# Substitutions in a nanobody against a bacterial toxin

Target, a bacterial toxin: MPIYKFTAKAQQDLTRIIHYTVEMWGQVQATTYIDGLESRAESLAQTPKIAKPCPDIYTGLRCFPYENHLLYFMEAPHGITIVRVLHEGMNPALHLEDAQNYKSKG

Starting nanobody: QVQLVESGGGLVQAGGSLRLSCAASGSVLIIRYTGWYRQAPGKQRDFLAVISRDGSTEYADSVKGRFTISRDNAKNTAYLQMNSLKVEDTAVYYCAASPFRGIGWAYWGQGTQVTVSS

The predicted pose of the binder on its target:
């Protein structure tokens, strides 16, 4: 069975979202968000090609909306690996390229 | 946040039984999965068992039939019942909790020592 995994950065993204949701709207809203996100990640692992390709950021990257966020992931032998979970108002190129741009400005 | 505290470890003779507890506090409603791991000296941390919020369970083959994970939601506590203990079960036992399956374990206890004597 295909499964989903999260990179260390994606785990940090989710931890921040969950803590923020608990703080702002309480534990019940956070569990609702978590329930829906788990279901969405399972669906994407089974059928990753329903997600939009984002090749202008990274070759092989796909994204899919969930609530106020976008799940960014790549296909992998185990299913999918979610590399970031970013708020829909964020520019993914800035958050995936920040280390590169930081160095080039030197 | 979530804090996890293990208890119930100790010294037990081979063939004996022990029940470990993992008490959760803080934002406990976000916990979807609770698991048990162990680490013997010089070895990697090994998965033992997991229980989901709906009560479904999964076990490592090495402990299937001897160990049972369970949960008491009213006490926010998970348990690991360990029967037919062997010397090779000697390790530090850790509980872990996660809001998601597959993202790694966001919360870990500090561990409880289990020592099985021959």
């Amino acid at each position: 069975m295909p499964i989903y995994k999260f990179t260390a950065k994606a785990q940090q993204d989710l931890t921040r979202i969950i803590h923020y949701t608990v703080e702002m709207w309480g534990q019940v809203q956070a569990t609702t968000y978590i329930d829906g996100l788990e279901s969405r990640a399972e669906s994407l692992a089974q059928t990753p090609k329903i997600a939009k390709p984002c090749p202008d950021i990274y070759t092989g990257l796909r994204c899919f909306p969930y609530e106020n966020h976008l799940l960014y992931f790549m296909e992998a032998p185990h299913g999918i690996t979610i590399v970031r979970v970013l708020h829909e108002g964020m520019n993914p190129a800035l958050h995936l390229e920040d280390a590169q741009n930081y160095k080039s400005k030197g | 946040q979530v804090q996890l505290v293990e208890s119930g470890g100790g010294l037990v003779q081979a063939g004996g039984s022990l029940r470990l507890s993992c008490a959760a506090s803080g934002s406990v409603l976000i916990i979807r999965y609770t698991g048990w791991y162990r680490q013997a000296p010089g070895k990697q941390r090994d998965f033992l068992a997991v229980i989901s919020r709906d009560g479904s369970t999964e076990y490592a083959d090495s402990v299937k039939g001897r160990f049972t994970i369970s949960r008491d939601n009213a006490k926010n506590t998970a348990y690991l019942q360990m029967n037919s203990l062997k010397v090779e079960d000697t390790a530090v036992y850790y509980c872990a909790a996660s809001p998601f399956r597959g993202i790694g374990w966001a919360y870990w206890g500090q561990g409880t020592q289990v020592t099985v004597s021959s």

The site lies on the target's helices, from Q11 to E42, and an adjoining strand, Y4 to F6. The nanobody approaches mainly through CDR1 and CDR3, and is numbered sequentially rather than by an antibody scheme. Every structure and binding outcome here is a computer prediction, not a measurement.

Substitutions always belong to the binder. Each variant is built on and compared with the running best, initially the starting nanobody.

## Y33L, F100Y, R101Y and G104D

In CDR1, Y33 hydrogen-bonds to target E38. In CDR3, F100 contacts target F6, L14, I34, L37 and E38, while R101 and G104 only graze the toxin. Is binding lost with these substitutions?

Prediction: Yes, binding declines, and no reliable pose emerges. Losing a hydrogen bond or putting a hydroxyl among nonpolar residues could contribute, but the effects cannot be separated.

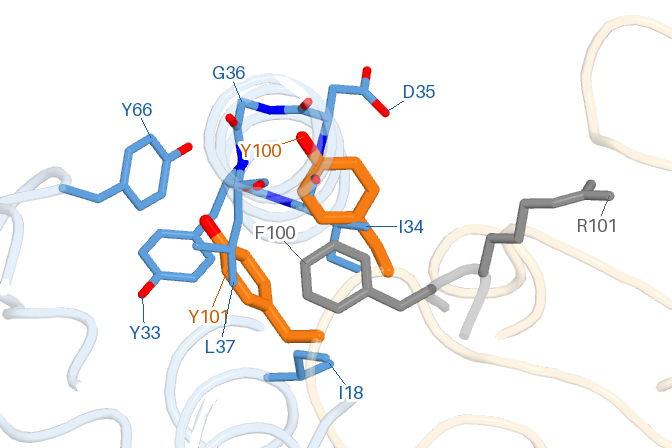
F100Y and R101Y overlaid on the earlier pose near target I34 and L37, with old side chains gray, new ones orange and target residues blue. Throughout, dashed lines are the polar contacts of just the one model drawn; the text counts only contacts that most of the models share.

## P99F and G104L

In CDR3, P99 rests against target I18 and I34, and G104 skims target Q11. Do P99F and G104L improve complementarity?

Prediction: Yes, binding improves, and the pair becomes the running best. F99 adds target T15 to proline's contacts, and L104 packs against target F6 and Q11. Larger hydrophobic side chains probably bury more surface, outweighing losses that include binder R53's salt bridge to target D35.

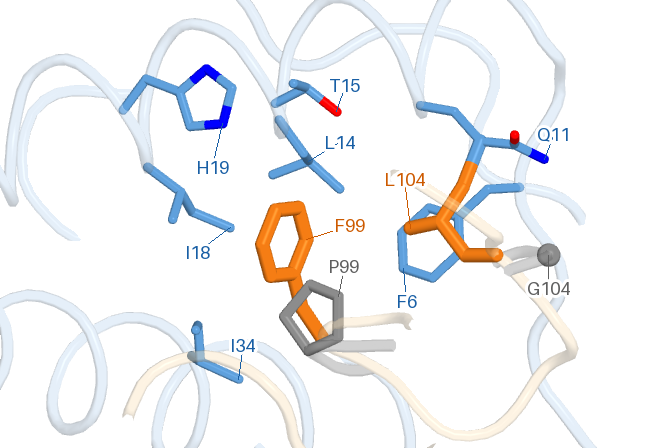
P99F and G104L with target F6, Q11, T15, I18 and I34.

## F100L

F100 now sits against target F6, L14, I18, I34 and L37. Up, down or flat: binding after F100L?

Prediction: Flat, so F100 stays. Leucine contacts target F6, L37 and E38. Binder F99 picks up target L14 and already covers I18 and I34, which may compensate for the smaller side chain.

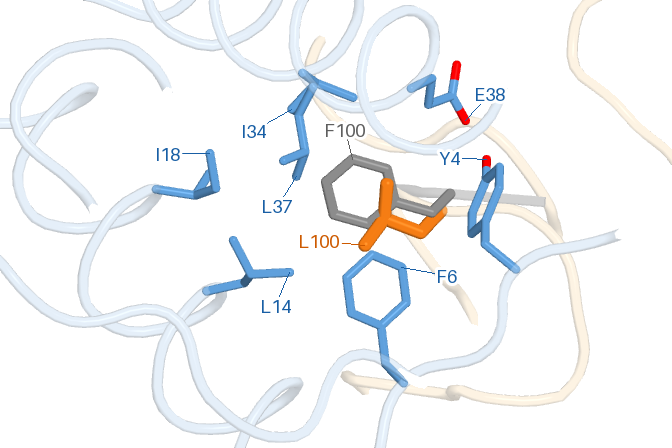
F100L with target F6, L14, L37 and E38.

## I30L, F99Y, F100R and Y107F

I30, in CDR1, touches target V22 and I34. F99 and F100 share target I18 and I34, and Y107, in CDR3, hydrogen-bonds to target H19. Is binding lost with this set?

Prediction: Yes, binding declines sharply, with no dependable pose. Arginine's charge in a hydrophobic patch is a plausible cause, though it is not isolated.

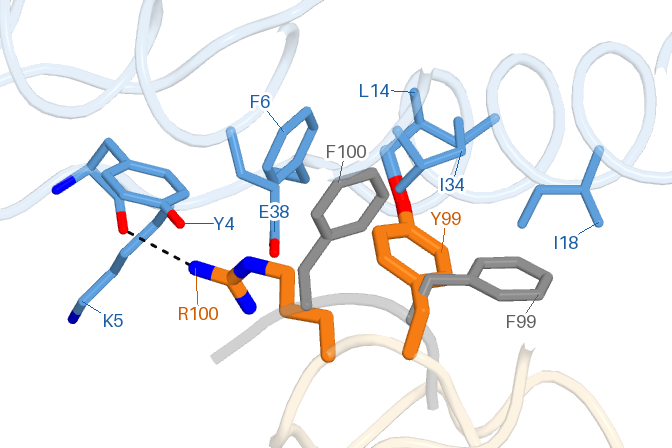
F100R and F99Y with target F6, L14, I18 and I34.

## L29M, I30V, F100M and L104D

L29, in CDR1, packs against target Q27 and bonds to it through its backbone. I30, F100 and L104 lie against target V22, L14 and F6 respectively, among other residues. Does this set improve complementarity?

Prediction: No, binding is about unchanged, and the running best stands. M29 retains the backbone bond, V30 contacts target I18 and I34, and M100 reaches target Y4. D104 trades packing for a backbone hydrogen bond to target Q11, while binder I103 moves against target F6. Gains and losses may cancel.

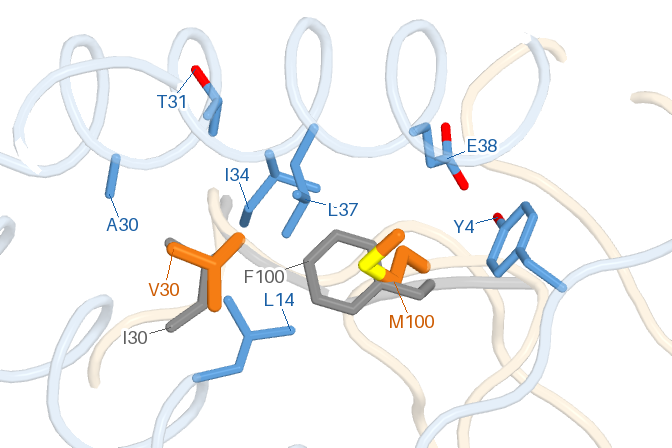
F100M and I30V with target Y4, I34, L37 and E38.

## I30N and F100M

I30 contacts target V22 and I34, and F100 occupies the patch around target L14. Up, down or flat: binding after I30N and F100M?

Prediction: Far down, without a trustworthy pose. Since M100 is tolerated in the previous variant, suspicion falls on asparagine, whose polar amide suits nonpolar neighbors poorly.

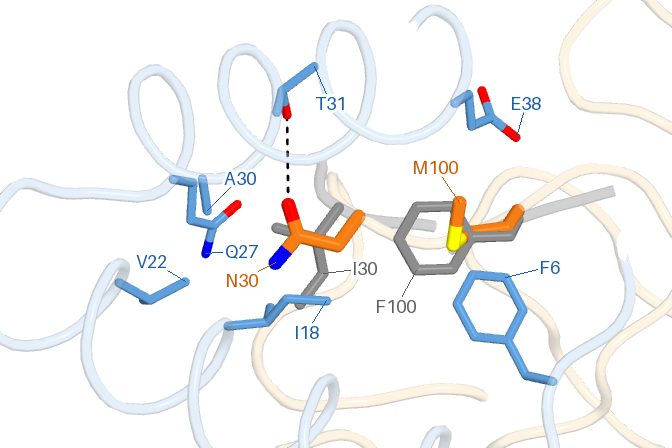
F100M and I30N with target F6, I18 and V22.

## L104I and Y107E

L104 lies against target F6 and Q11, and Y107 both packs against and hydrogen-bonds to target H19. Is binding lost with L104I and Y107E?

Prediction: No, it is gained, making this the running best. I104 keeps leucine's partners, while E107 scarcely reaches H19. Binder F99 shifts from target T15 and I34 toward H19, and binder I30 from target I34 toward I18 and Q27. These contacts offer no clear explanation for the gain.

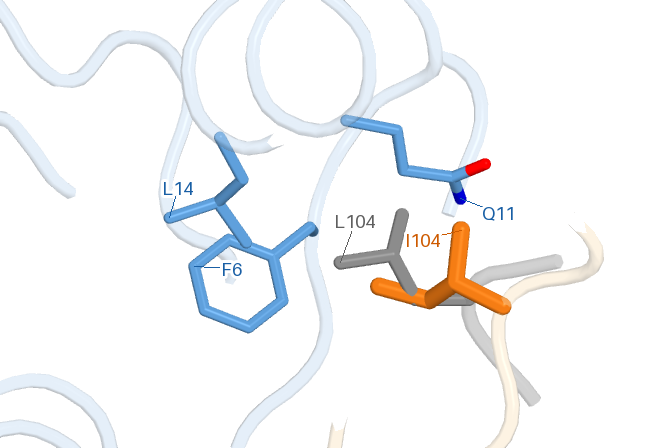
L104I with target F6, Q11 and L14.

## F100Y

F100 now contacts target L14, I18 and I34. Does F100Y improve complementarity?

Prediction: No, binding worsens, so F100 stays. Tyrosine hydrogen-bonds to target T15, including its backbone, but loses I18. The new bonds may not repay the cost of drawing a hydroxyl out of water.

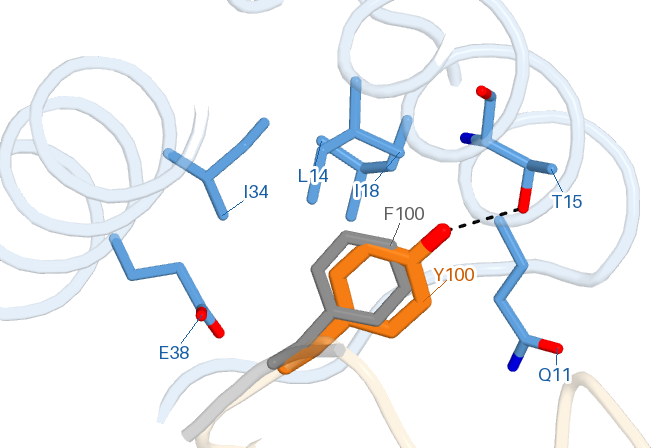
F100Y with target L14, T15, I18 and I34.

## V28Y and R32H

In CDR1, binder V28 bonds through its backbone to target Q27, and R32 forms a salt bridge with target D35. Up, down or flat: binding after V28Y and R32H?

Prediction: Steeply down. Y28 preserves the backbone bond, but H32 makes no lasting contact. Histidine is shorter and mostly uncharged, so the missing salt bridge is the likelier cause.

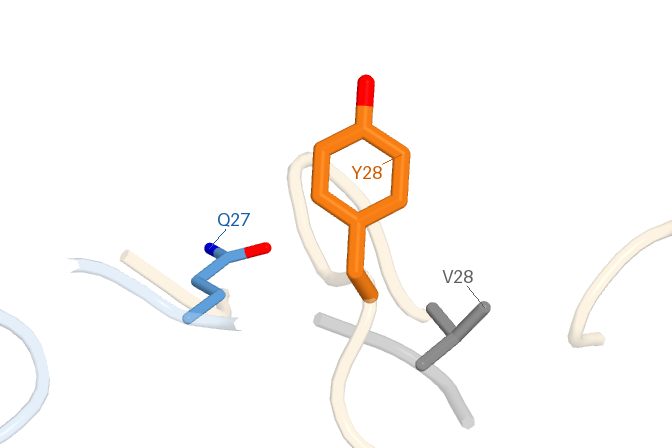
V28Y with target Q27, the old binder overlaid on the new pose.

## L29I and F99E

L29 holds target Q27, and F99 packs against target I18 and H19. Is binding lost with L29I and F99E?

Prediction: Yes, binding falls heavily, and the pose is uncertain. A carboxylate probably makes a poor replacement for a ring beside I18, although L29I may contribute.

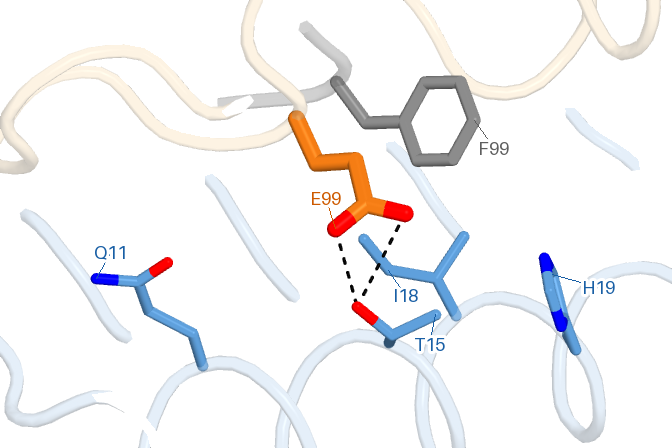
F99E with target T15, I18 and H19.

## R32K

R32 pairs with target D35. Does R32K improve complementarity?

Prediction: No, binding is essentially unchanged, and R32 stays. Lysine forms the same salt bridge, suggesting that either long, positive side chain serves.

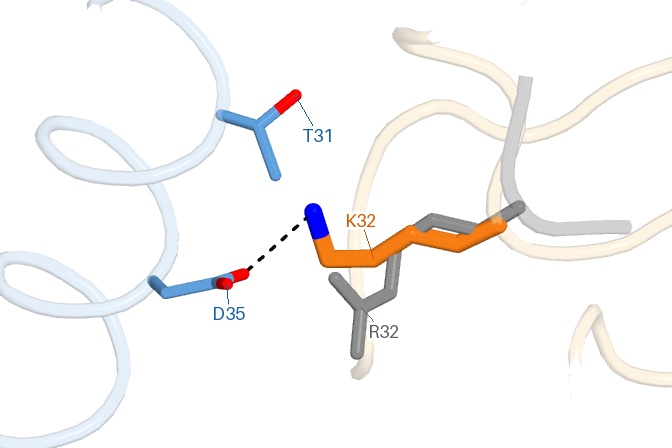
R32K with target T31 and D35.

## G26D and F100V

G26, in CDR1, has no stable contact, while F100 touches target L14, I18 and I34. Up, down or flat: binding after G26D and F100V?

Prediction: Far down, with no convincing pose. Valine may be too short to fill the patch, or losing glycine's flexibility may distort CDR1.

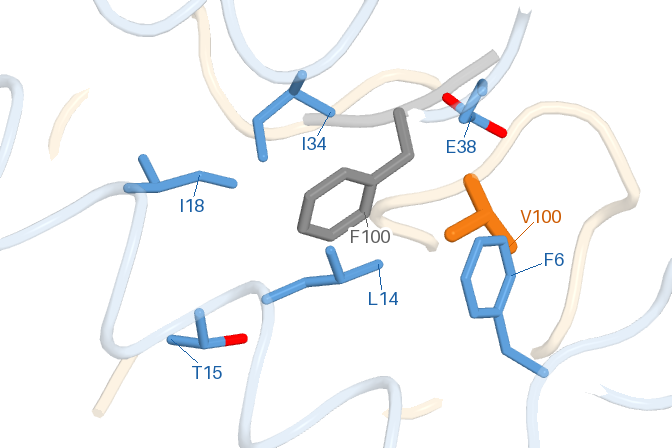
F100V with target L14, I18 and I34.

## F100L with I104 and E107 present

F100 still contacts target L14, I18 and I34, but its neighbors have shifted since leucine was first tried. Is binding lost with F100L here?

Prediction: Yes, binding declines sharply. L100 contacts target F6, L14 and E38, and binder F99 loses target H19. Unlike before, F99 does not cover target I34, which may be why the same substitution now costs so much.

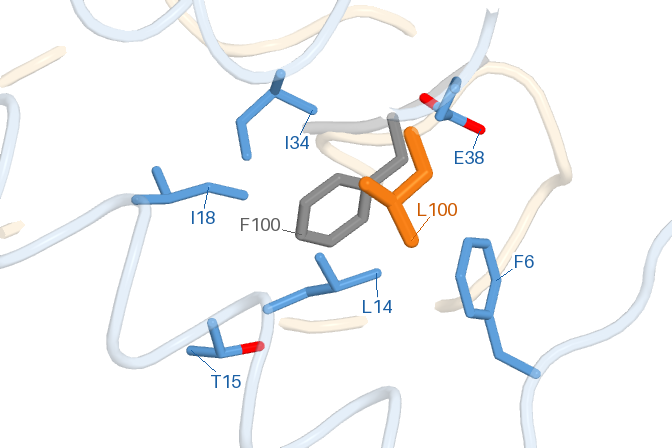
F100L with target F6, L14, I34 and E38.

## G102I

G102, in CDR3, makes a backbone hydrogen bond to target E38. Does G102I improve complementarity?

Prediction: Yes, binding improves, giving a new running best. I102 retains that bond and packs against target Y4 and F6. It probably adds hydrophobic burial on aromatic surface that glycine cannot reach.

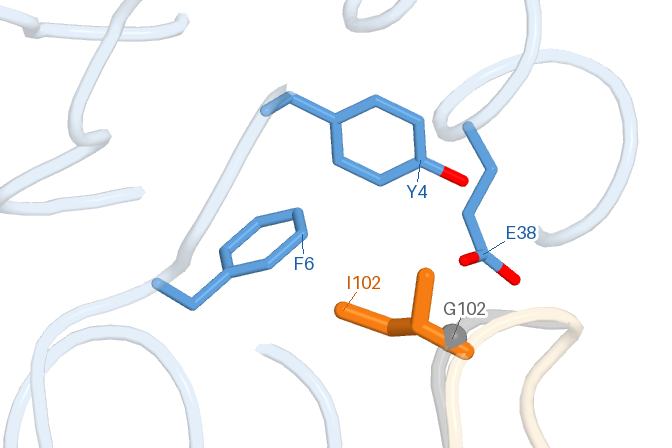
G102I with target Y4, F6 and E38.

## F100W and I104G

F100 touches target L14, I18 and I34, and I104 touches target F6 and Q11. Up, down or flat: binding after F100W and I104G?

Prediction: Down by a wide margin. W100 contacts target Q11, L14 and E38, G104 only brushes Q11, and binder I102 loses target F6. Reduced cover of I18, I34 and F6 plausibly explains the drop.

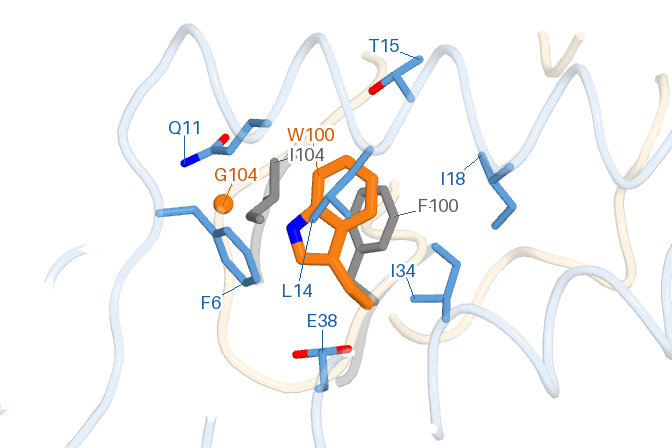
F100W and I104G with target F6, Q11, L14 and E38.

## L29F, F99L, I104V and E107L

L29 holds target Q27, F99 contacts target I18 and H19, I104 contacts target F6 and Q11, and E107 grazes H19. Is binding lost with this set?

Prediction: Yes, binding declines. F29 moves to target V22, A30 and T31, giving up its backbone bond to Q27, and L99 keeps only I18. V104 and L107 change little, so a displaced CDR1 and thinner packing at 99 are the likelier causes.

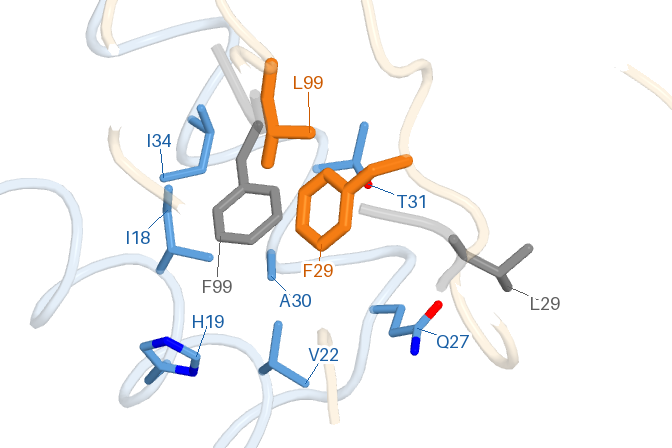
L29F and F99L with target I18, V22, Q27 and T31.

## I30S and I104R

I30 packs against target I18, V22 and Q27, and I104 against target F6 and Q11. Do I30S and I104R improve complementarity?

Prediction: No, binding worsens greatly, and no firm pose is found. Serine echoes the earlier polar substitution at 30, though arginine's bulk at 104 could also matter.

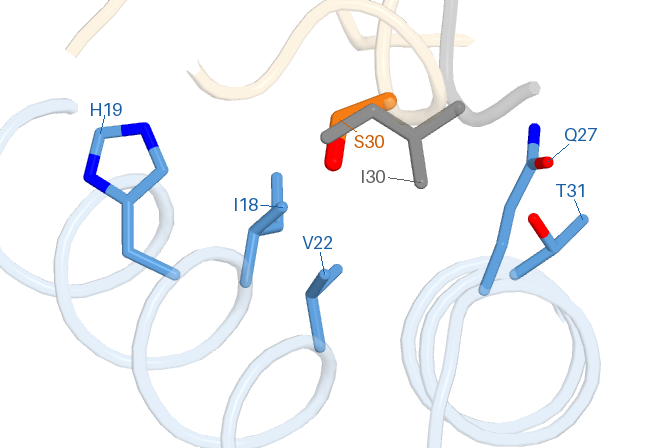
I30S with target I18, V22 and Q27.

## L29E and R101S

L29 holds target Q27. R101, by now well engaged, hydrogen-bonds to target E38 and S39 and forms a salt bridge with target E42. Up, down or flat: binding after L29E and R101S?

Prediction: Sharply down, with the pose unresolved. Serine cannot replace arginine's reach or charge, and glutamate adds negative charge against an acidic site. Either may be responsible.

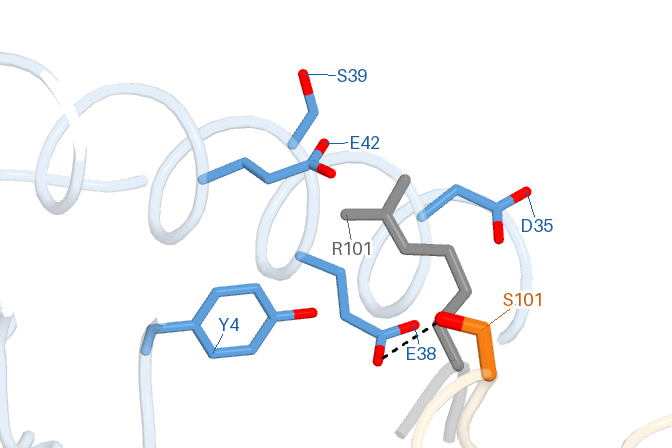
R101S with target E38, S39 and E42.

## R32K, F100L, I104V and E107Y

R32 pairs with target D35, F100 contacts target L14, I18 and I34, I104 contacts target F6 and Q11, and E107 skims target H19. Is binding lost with this set?

Prediction: No, it is gained, and the variant becomes the running best. K32 keeps the salt bridge, L100 contacts target F6, L14 and E38, V104 keeps Q11, and Y107 restores packing and hydrogen bonding with H19. Binder F99 spreads over target L14, T15, I18 and I34, perhaps again compensating for leucine. No single substitution can claim the gain.

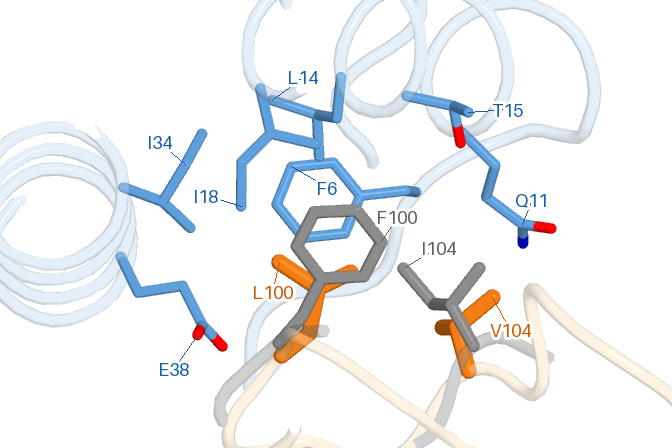
F100L and I104V with target F6, Q11, L14 and E38.

## The resulting design

That last variant is the best overall, with a confidently modelled interface and far better predicted binding than the start. Its net substitutions are R32K, P99F, F100L, G102I and G104V.

Final nanobody: QVQLVESGGGLVQAGGSLRLSCAASGSVLIIKYTGWYRQAPGKQRDFLAVISRDGSTEYADSVKGRFTISRDNAKNTAYLQMNSLKVEDTAVYYCAASFLRIIVWAYWGQGTQVTVSS

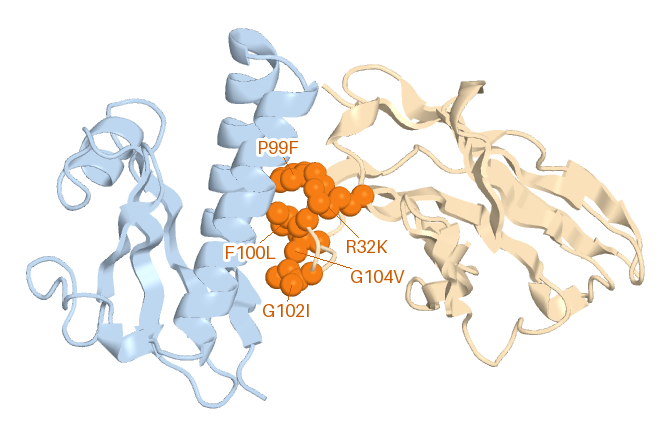
The final complex, with the target pale blue, the binder pale orange and side chains that differ from the start as orange spheres.

## What this target wants

The predictions favor hydrophobic cover of target L14, I18 and I34, shared between binder F99 and phenylalanine or leucine at 100. Leucine appears to suit only when F99 covers I34. Isoleucine at 102 extends the packing to target Y4 and F6, the clearest gain from a single substitution. The best designs also carry aliphatic residues at 30 and 104, although 104 tolerates aspartate in one combination.

Around that core, the models favor lysine or arginine at 32 for target D35, arginine at 101 for target E38, S39 and E42, and backbone bonds from 28 and 29 to target Q27. Y107 pairs well with target H19 but is not essential.

The predictions argue against tyrosine at 100 and, less directly because other substitutions accompany them, against charge at 99 or 100, valine or tryptophan at 100, polar residues at 30, and removing the positive charge at 32 or 101.